The target was an NAD(P)-binding domain-containing protein from Mycena.

Target sequence: MKVIVSGATGRIGGACLARLLSNVQVTEVVVLTRRAVSADSPKLRVVLLTDVEFLSYPAHVLKELEGAVGCIWAMGANSFPTLELARKVTVDYPLAAATAFASLAPSTNGQKFRFLYSSGTFVPEDPNATGLWFLGDHRRMGSETCQKLQNLSLATENLDVIIAKPGGVMGAGMAPPVAEWIMRCIAPSISIQLEPLAAAEVDVILNGSENKVLQNDDLKAWGQKALNKV

Starting binder sequence: SGKFKLTDEQKEIIEKIARFLAKQAKENYEKGSALSYIYMTALILLLLAAEESDDDAEDKFDDIFDDVGDIFDDFFYFN

Folding the sequences together gives this model.
Amino acid sequence: MKVIVSGATGRIGGACLARLLSNVQVTEVVVLTRRAVSADSPKLRVVLLTDVEFLSYPAHVLKELEGAVGCIWAMGANSFPTLELARKVTVDYPLAAATAFASLAPSTNGQKFRFLYSSGTFVPEDPNATGLWFLGDHRRMGSETCQKLQNLSLATENLDVIIAKPGGVMGAGMAPPVAEWIMRCIAPSISIQLEPLAAAEVDVILNGSENKVLQNDDLKAWGQKALNKV
Amino acid sequence: SGKFKLTDEQKEIIEKIARFLAKQAKENYEKGSALSYIYMTALILLLLAAEESDDDAEDKFDDIFDDVGDIFDDFFYFN
């Protein structure tokens, strides 16, 4: 299987990339990025995109993506110099990608192209939510993207959008065991370990999900089960 | 979920606690202490609980994220 990853330089995207590269069912991983990626593998293809190409997906880019069965979209940031740039990266880029990638799915088995959008637990369901005490503009943008991607999936027969809403991501020895235990006691529903999260997102892209919005607890349970399969 | 409105005194207490938690998160992050994540988590839980009150305190704490944005970015991921 051929899979696309965006945001591979970030924590979630990087962990998903590493897991995809080690999976025997995965023959090629295409990374869409604005900057170099340090990973090295015979399965890895890095495609450098300009800001314009993240919106337009010209024919030479789509040629690199032919035969892809799904995408993990983990590109984004919590802060930007301007609200205009925040909107471009948070709303415009993932929607342009999902629109362009819907035609990549092989027609031979009737399987849809799977687009997994890595969102977050603090993104409200309503893109017009009020009374947000912190980061309201950014959280509403995330909600707008989720809603627009879901609508696009409903309007596009060959596109299957899955929204992942992880909580705070811990992993790779960032927190000592005692701190992790305390967080699980006081905030179990808003935290997740990086390794199970990457395992869940990768398994969803390879095997699909009937549930199209995966909350933090869904991702935790899925990831633990996926890690046990290996 | 009935509407619950915070008094001005309650809002002031929440703000003092939120700013204390943010300060502790920042100081521990600079020391390389994992306690930074606990303080950040407590801050987020406090602000989320306050949001359930149907209060008009829109974006009251955005300035906190100028100070602790790196911790938030390490821990939480928006899209």

Every structure and binding outcome described here was predicted by computation, and none was measured in an assay.

The first variant combined E51Y and Y77G. The binder's Glu51, in helix 2, lay against the target's Leu132, Trp133 and Phe134, hydrogen-bonded to the Trp133 backbone and formed a salt bridge with Arg139. Tyr77, in the binder's tail, touched the target's Ile12 and bonded to the Gly76 backbone. Together the mutations made for an essentially unchanged binder in the prediction. Tyr51 kept only Leu132, while Gly77 made backbone hydrogen bonds to the target's Arg11 and Ile12. Gains may have offset losses, and the starting design remained the current lead.

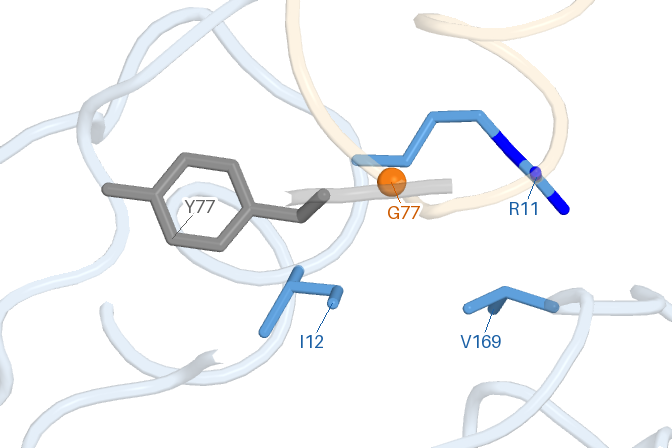
Y77G near the target's Arg11, Ile12 and Val169, with the old binder laid onto the new pose, the old side chain in gray, the new in orange and target residues in blue. Here and below, any dashes link polar atoms that lie close in one sampled model; the description keeps to bonds found in a majority of the models.

E51Q altered the same salt-bridging glutamate on its own. Its predicted effect was to reduce binding relative to the current lead. Gln51 still hydrogen-bonded to the target's Trp133 backbone and Arg139, but the charge pairing and the Phe134 contact were gone. A neutral amide probably partnered the arginine less well, although Tyr51 had given up the same pairing at no net cost when accompanied by Y77G.

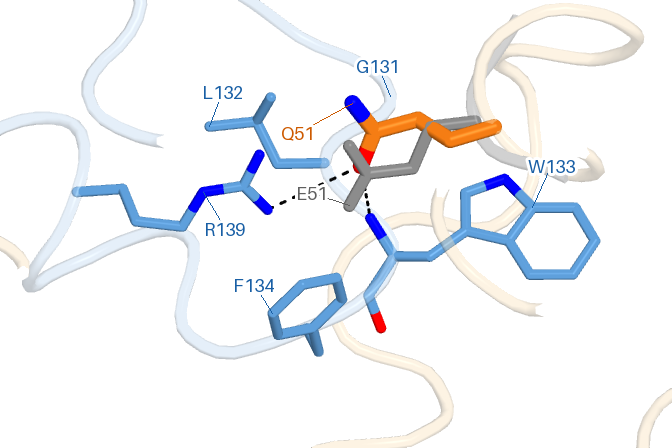
E51Q beside the target's Leu132, Trp133, Phe134 and Arg139.

F61A trimmed a residue in the binder's loop between helices 2 and 3, whose ring rested on the target's Trp133 and whose backbone bonded to that same residue. Predicted affinity stayed about level. Ala61 kept the backbone bond, and the binder's Lys11 and Lys60 came into contact with Trp133, suggesting that neighbors could stand in for the ring. The mutation was not kept.

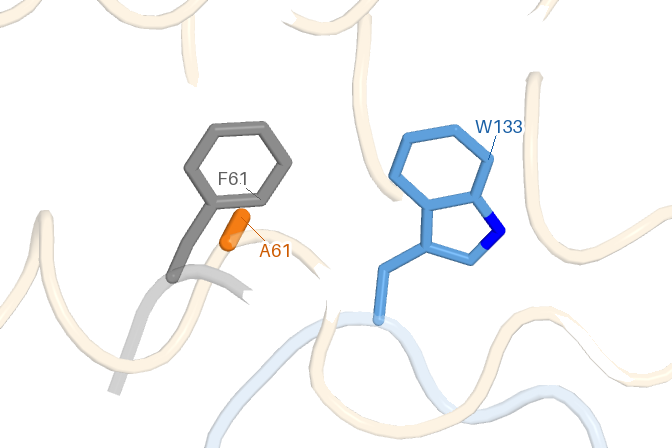
F61A next to the target's Trp133.

E51D and Y77F shortened the binder's acid facing the target's Arg139 and removed the hydroxyl from the tyrosine touching Ile12. The pair was predicted to leave binding much as it was. Asp51 preserved the salt bridge and the bond to the Trp133 backbone, though with less nonpolar contact, and Phe77 settled against the target's Gly76. A shorter acid seemed adequate in this combination, but the current lead stood.

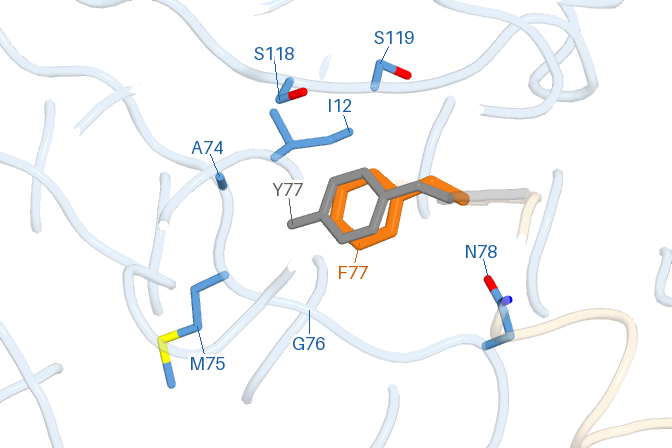
Y77F among the target's Ile12, Met75, Gly76 and Asn78.

The next variant carried D55F and I71L. The binder's loop residue Asp55 only grazed the target's Gly131, and Ile71, in helix 3, had no lasting contact with the target. According to the prediction, it bound no differently from the current lead. Phe55 gained ring contact and a backbone hydrogen bond with the target's Trp133, while Leu71 stayed out of the interface. The binder's Leu6 lost Trp133 and its Glu51 lost Phe134, so contacts may simply have been traded. Neither mutation was retained.

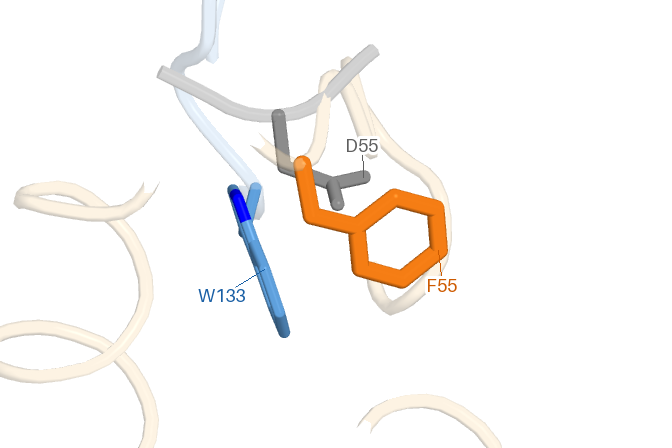
D55F beside the target's Trp133.

A50G removed a methyl group in the binder's helix 2 that pressed on the target's Trp133. This made for a better predicted binder, and the variant became the current lead. Gly50 scarcely reached the tryptophan, and no new contact explained the gain. Glycine usually destabilizes a helix, but here it may have given the bulky indole room to settle.

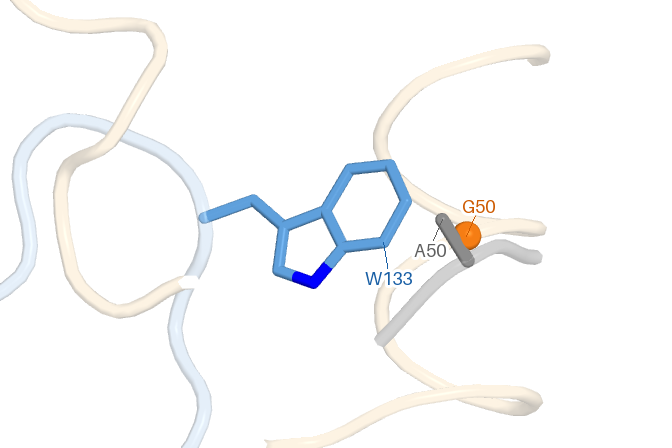
A50G next to the target's Trp133.

D55N and F72P were then made on that background. The binder's Asp55 was still at the fringe of the target's Gly131, whereas Phe72, in helix 3, contacted the target's Asn78, Phe122, Phe134 and Leu135. The modelled effect on binding was essentially nothing. Asn55 stayed peripheral and Pro72 made no persistent contact, a surprisingly cheap loss for so well-placed a ring. New contacts elsewhere, including the binder's Tyr37 with the target's Met170, may have compensated. The current lead was unchanged.

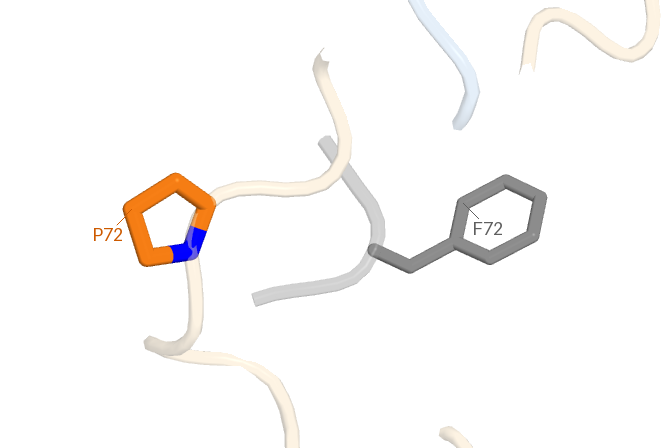
F72P, with the old binder laid onto the new pose and no target residue close enough to be drawn.

T41Y enlarged a residue in the binder's helix 2 that only brushed the target's Met183 and Ala187. Predicted affinity rose. Tyr41 lay against the target's Met170, Met183, Ala187 and Ile190 and hydrogen-bonded to the Ile190 backbone. The ring probably filled a hydrophobic hollow that threonine was too short to occupy, with the hydroxyl finding a polar partner at its edge. The current lead now carried A50G and T41Y.

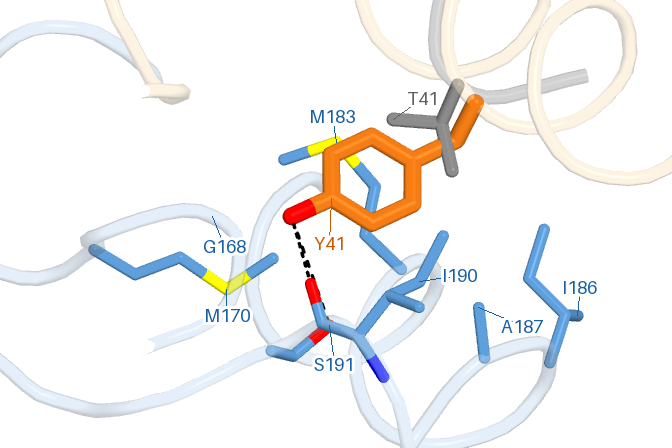
T41Y among the target's Met170, Met183, Ala187, Ile190 and Ser191.

F76I and F78W changed two rings in the binder's tail. Phe76 contacted the target's Phe122, Gly167, Gly168 and Ile190, Phe78 contacted Asn78, Leu135 and Arg139, and both bonded to Asn78 through their backbones. The pair was predicted to weaken binding and was dropped. Both replacements made only glancing contacts, and the binder's Asn79 lost its hydrogen bonds to the target's Met75 and Ser119. The tail appeared to have been unseated, though whether by the branched isoleucine, the larger tryptophan or both could not be resolved.

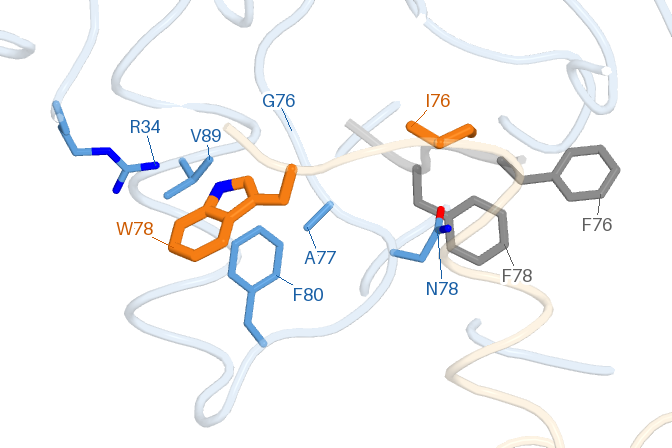
F78W and F76I near the target's Arg34, Gly76, Ala77 and Asn78, with the old binder laid onto the new pose.

L47M and K60R came next. The binder's Leu47, in helix 2, sat against the target's Trp133 and Phe134, and its loop residue Lys60 made a backbone hydrogen bond with Trp133. This variant was predicted to bind less well than the current lead and was set aside. Both new residues preserved those contacts, but the binder's Leu48 and Glu51 lost the target's Phe134, and its Phe65 lost Leu135. The flexible methionine may have disturbed the surrounding packing, although the arginine could also have contributed.

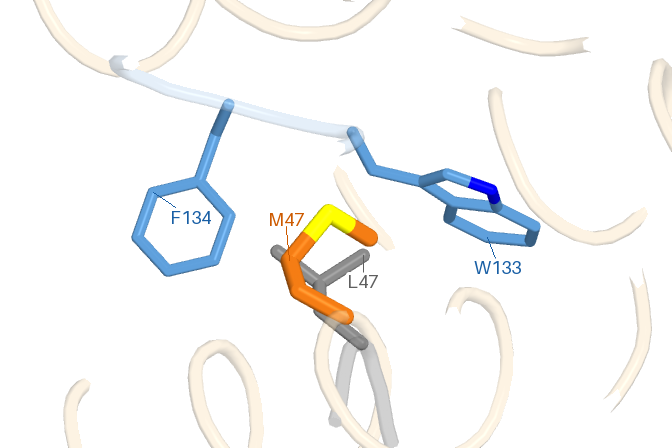
L47M beside the target's Trp133 and Phe134.

E58D and D59G altered adjacent acids in the binder's loop. Glu58 bonded to the backbone of the target's Gly131 and Leu132 and formed a salt bridge with Arg140. Asp59 bonded to the backbone of Leu132 and Gly136, but sat near the target's similarly charged Asp137. The combination made for a better binder in the model, and both mutations joined the current lead. Asp58 kept the glutamate's interactions, while Gly59 kept the Leu132 bond and shed both the Gly136 bond and the like-charge contact. The binder's Leu45 and Leu48 also gained the target's Ile186 and Ile190, respectively. Relief of repulsion and a more pliable loop were plausible causes, but neither mutation was tested alone.

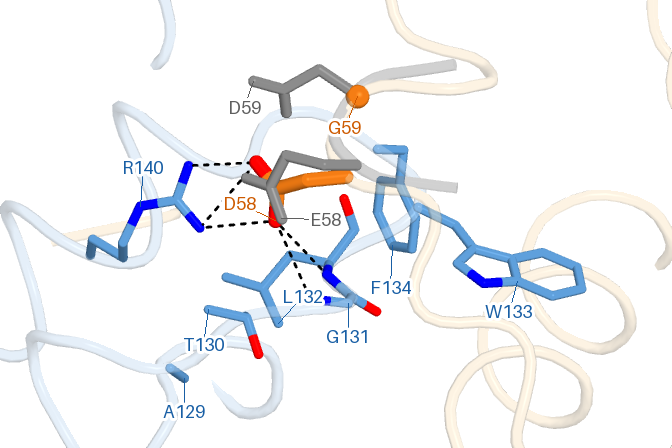
E58D and D59G near the target's Gly131, Leu132, Trp133 and Arg140.

A42L extended a residue in the binder's helix 2 that had no regular partner on the target. It did essentially nothing to predicted binding and was not adopted. Leu42 reached the target's Ile186, but that contact, probably at the rim of the hydrophobic patch, may have buried too little surface to matter.

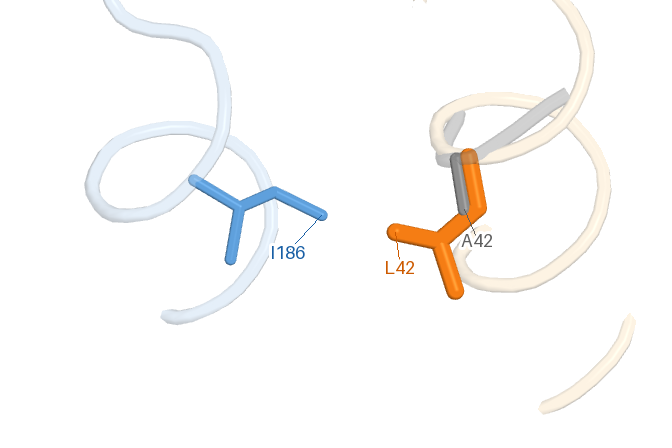
A42L next to the target's Ile186.

I38Y placed a ring where the binder's Ile38, also in helix 2, met the target's Ile182. Computed affinity fell, so the current lead kept isoleucine. Tyr38 touched both Ile182 and Ile186, but the binder's Tyr37 lost its hydrogen bond to the target's Met174, and Tyr41 lost its bonds to Ile190 and Ser191. The extra bulk probably shifted the helix enough to spoil its neighbors' geometry.

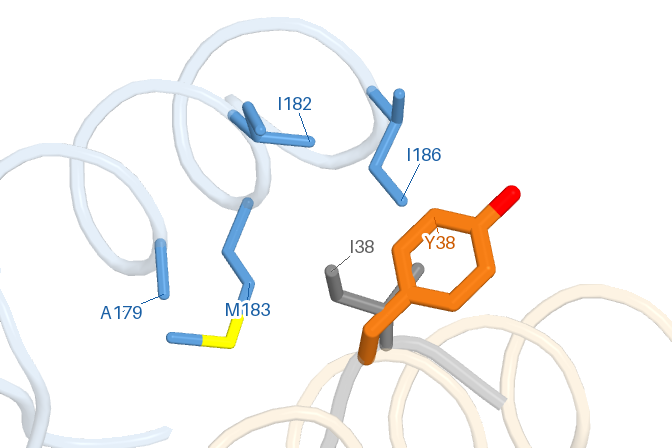
I38Y beside the target's Ala179, Ile182, Met183 and Ile186.

L47H replaced the binder's leucine resting on the target's Phe134. It was predicted to weaken binding severely and was discarded. His47 touched both Trp133 and Phe134, yet the binder's Leu48 and Glu51 again lost Phe134, as in the variant containing L47M, and its Leu45 lost the target's Ile186. Leucine's shape seemed to support this cluster, and a polar imidazole would probably pay a further price for burial among aromatic rings.

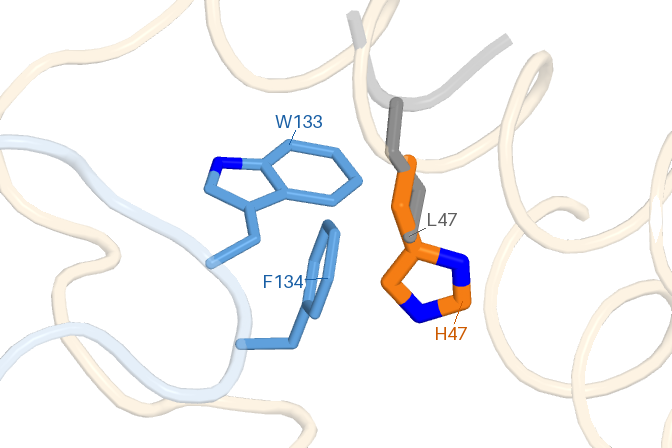
L47H against the target's Trp133 and Phe134.

D56E lengthened an acid in the binder's loop that hydrogen-bonded to the target's Thr130 and the Gly131 backbone. According to the prediction, the variant bound about as well as the current lead, which it did not replace. Glu56 kept only the Thr130 bond, suggesting that the bond to Gly131 contributed little.

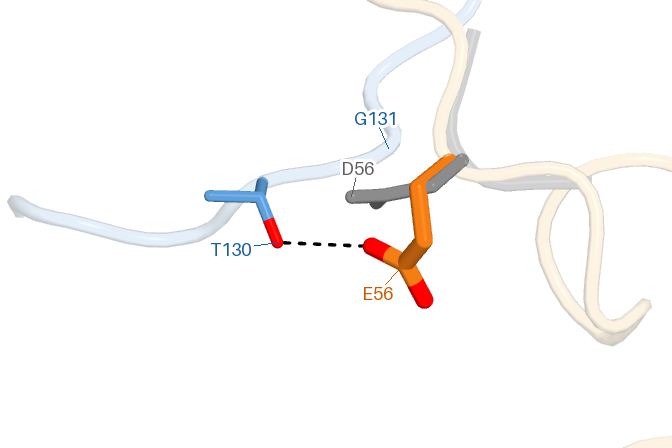
D56E near the target's Thr130 and Gly131.

E51F was paired with F65M. The binder's Glu51 still engaged the target's Leu132, Trp133, Phe134 and Arg139, while Phe65, in helix 3, lay against Phe134 and Leu135. The pair made for a far worse predicted binder and was rejected. Met65 kept both partners, but Phe51 retained only nonpolar contact with Trp133, and the binder's Tyr41 lost the target's Ile190 and Ser191. Losing the acid's interactions probably contributed. However, the earlier Tyr51 variant had tolerated a ring there, so F65M or the changed background may have mattered too.

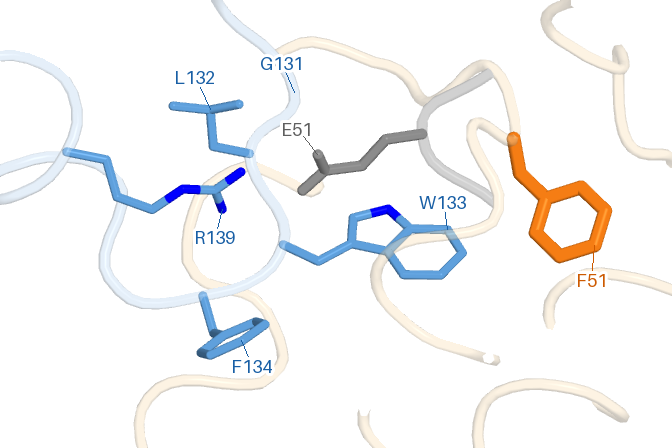
E51F beside the target's Leu132, Trp133, Phe134 and Arg139.

The best design overall carried T41Y, A50G, E58D and D59G. It was predicted to bind far better than the starting design, with a confidently modelled interface.

Final binder sequence: SGKFKLTDEQKEIIEKIARFLAKQAKENYEKGSALSYIYMYALILLLLAGEESDDDADGKFDDIFDDVGDIFDDFFYFN

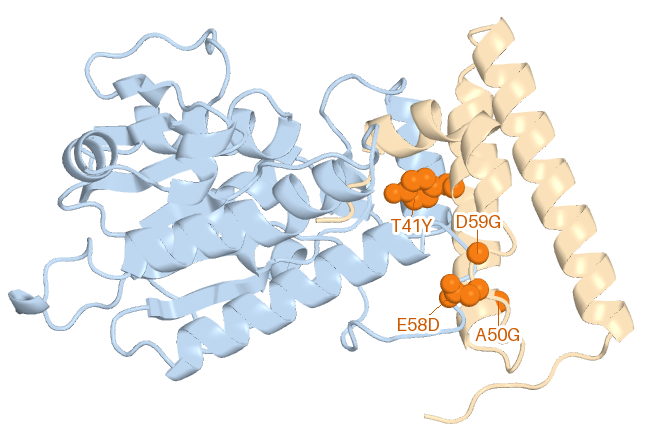
The whole final complex, with the target in pale blue, the binder in pale orange and the side chains that differ from the start as orange spheres.

Overall, the predictions favored a binder that engaged three parts of this target. On the hydrophobic surface around the target's Met170, Met183 and Ile190, they favored tyrosine at binder position 41, supplying both a ring and a hydrogen-bonding tip, with Tyr37 and the aliphatic Ile38 and Leu45 alongside. Along the target's stretch from Gly131 to Arg140, they favored leucines at binder positions 47 and 48 against Phe134, glycine at 50 beside Trp133, and acids at 51 and 58 facing Arg139 and Arg140. Glycine at 59, tested only with Asp58, kept a backbone hydrogen bond without putting a negative charge near the target's Asp137. Around the target's Asn78 and Phe122, they favored keeping the binder's Phe76 and Phe78 together, with the tail's backbone hydrogen bonds intact.

The predictions argued against a bulky ring at binder position 38, replacing Leu47, especially with histidine, and neutralizing Glu51 on its own. Positions 42, 55, 56, 61, 71, 72 and 77 tolerated the changes tried, some only in pairs. Added contact alone was a poor guide, since larger side chains brought no predicted benefit when they merely reached the rim or cost their neighbors established interactions.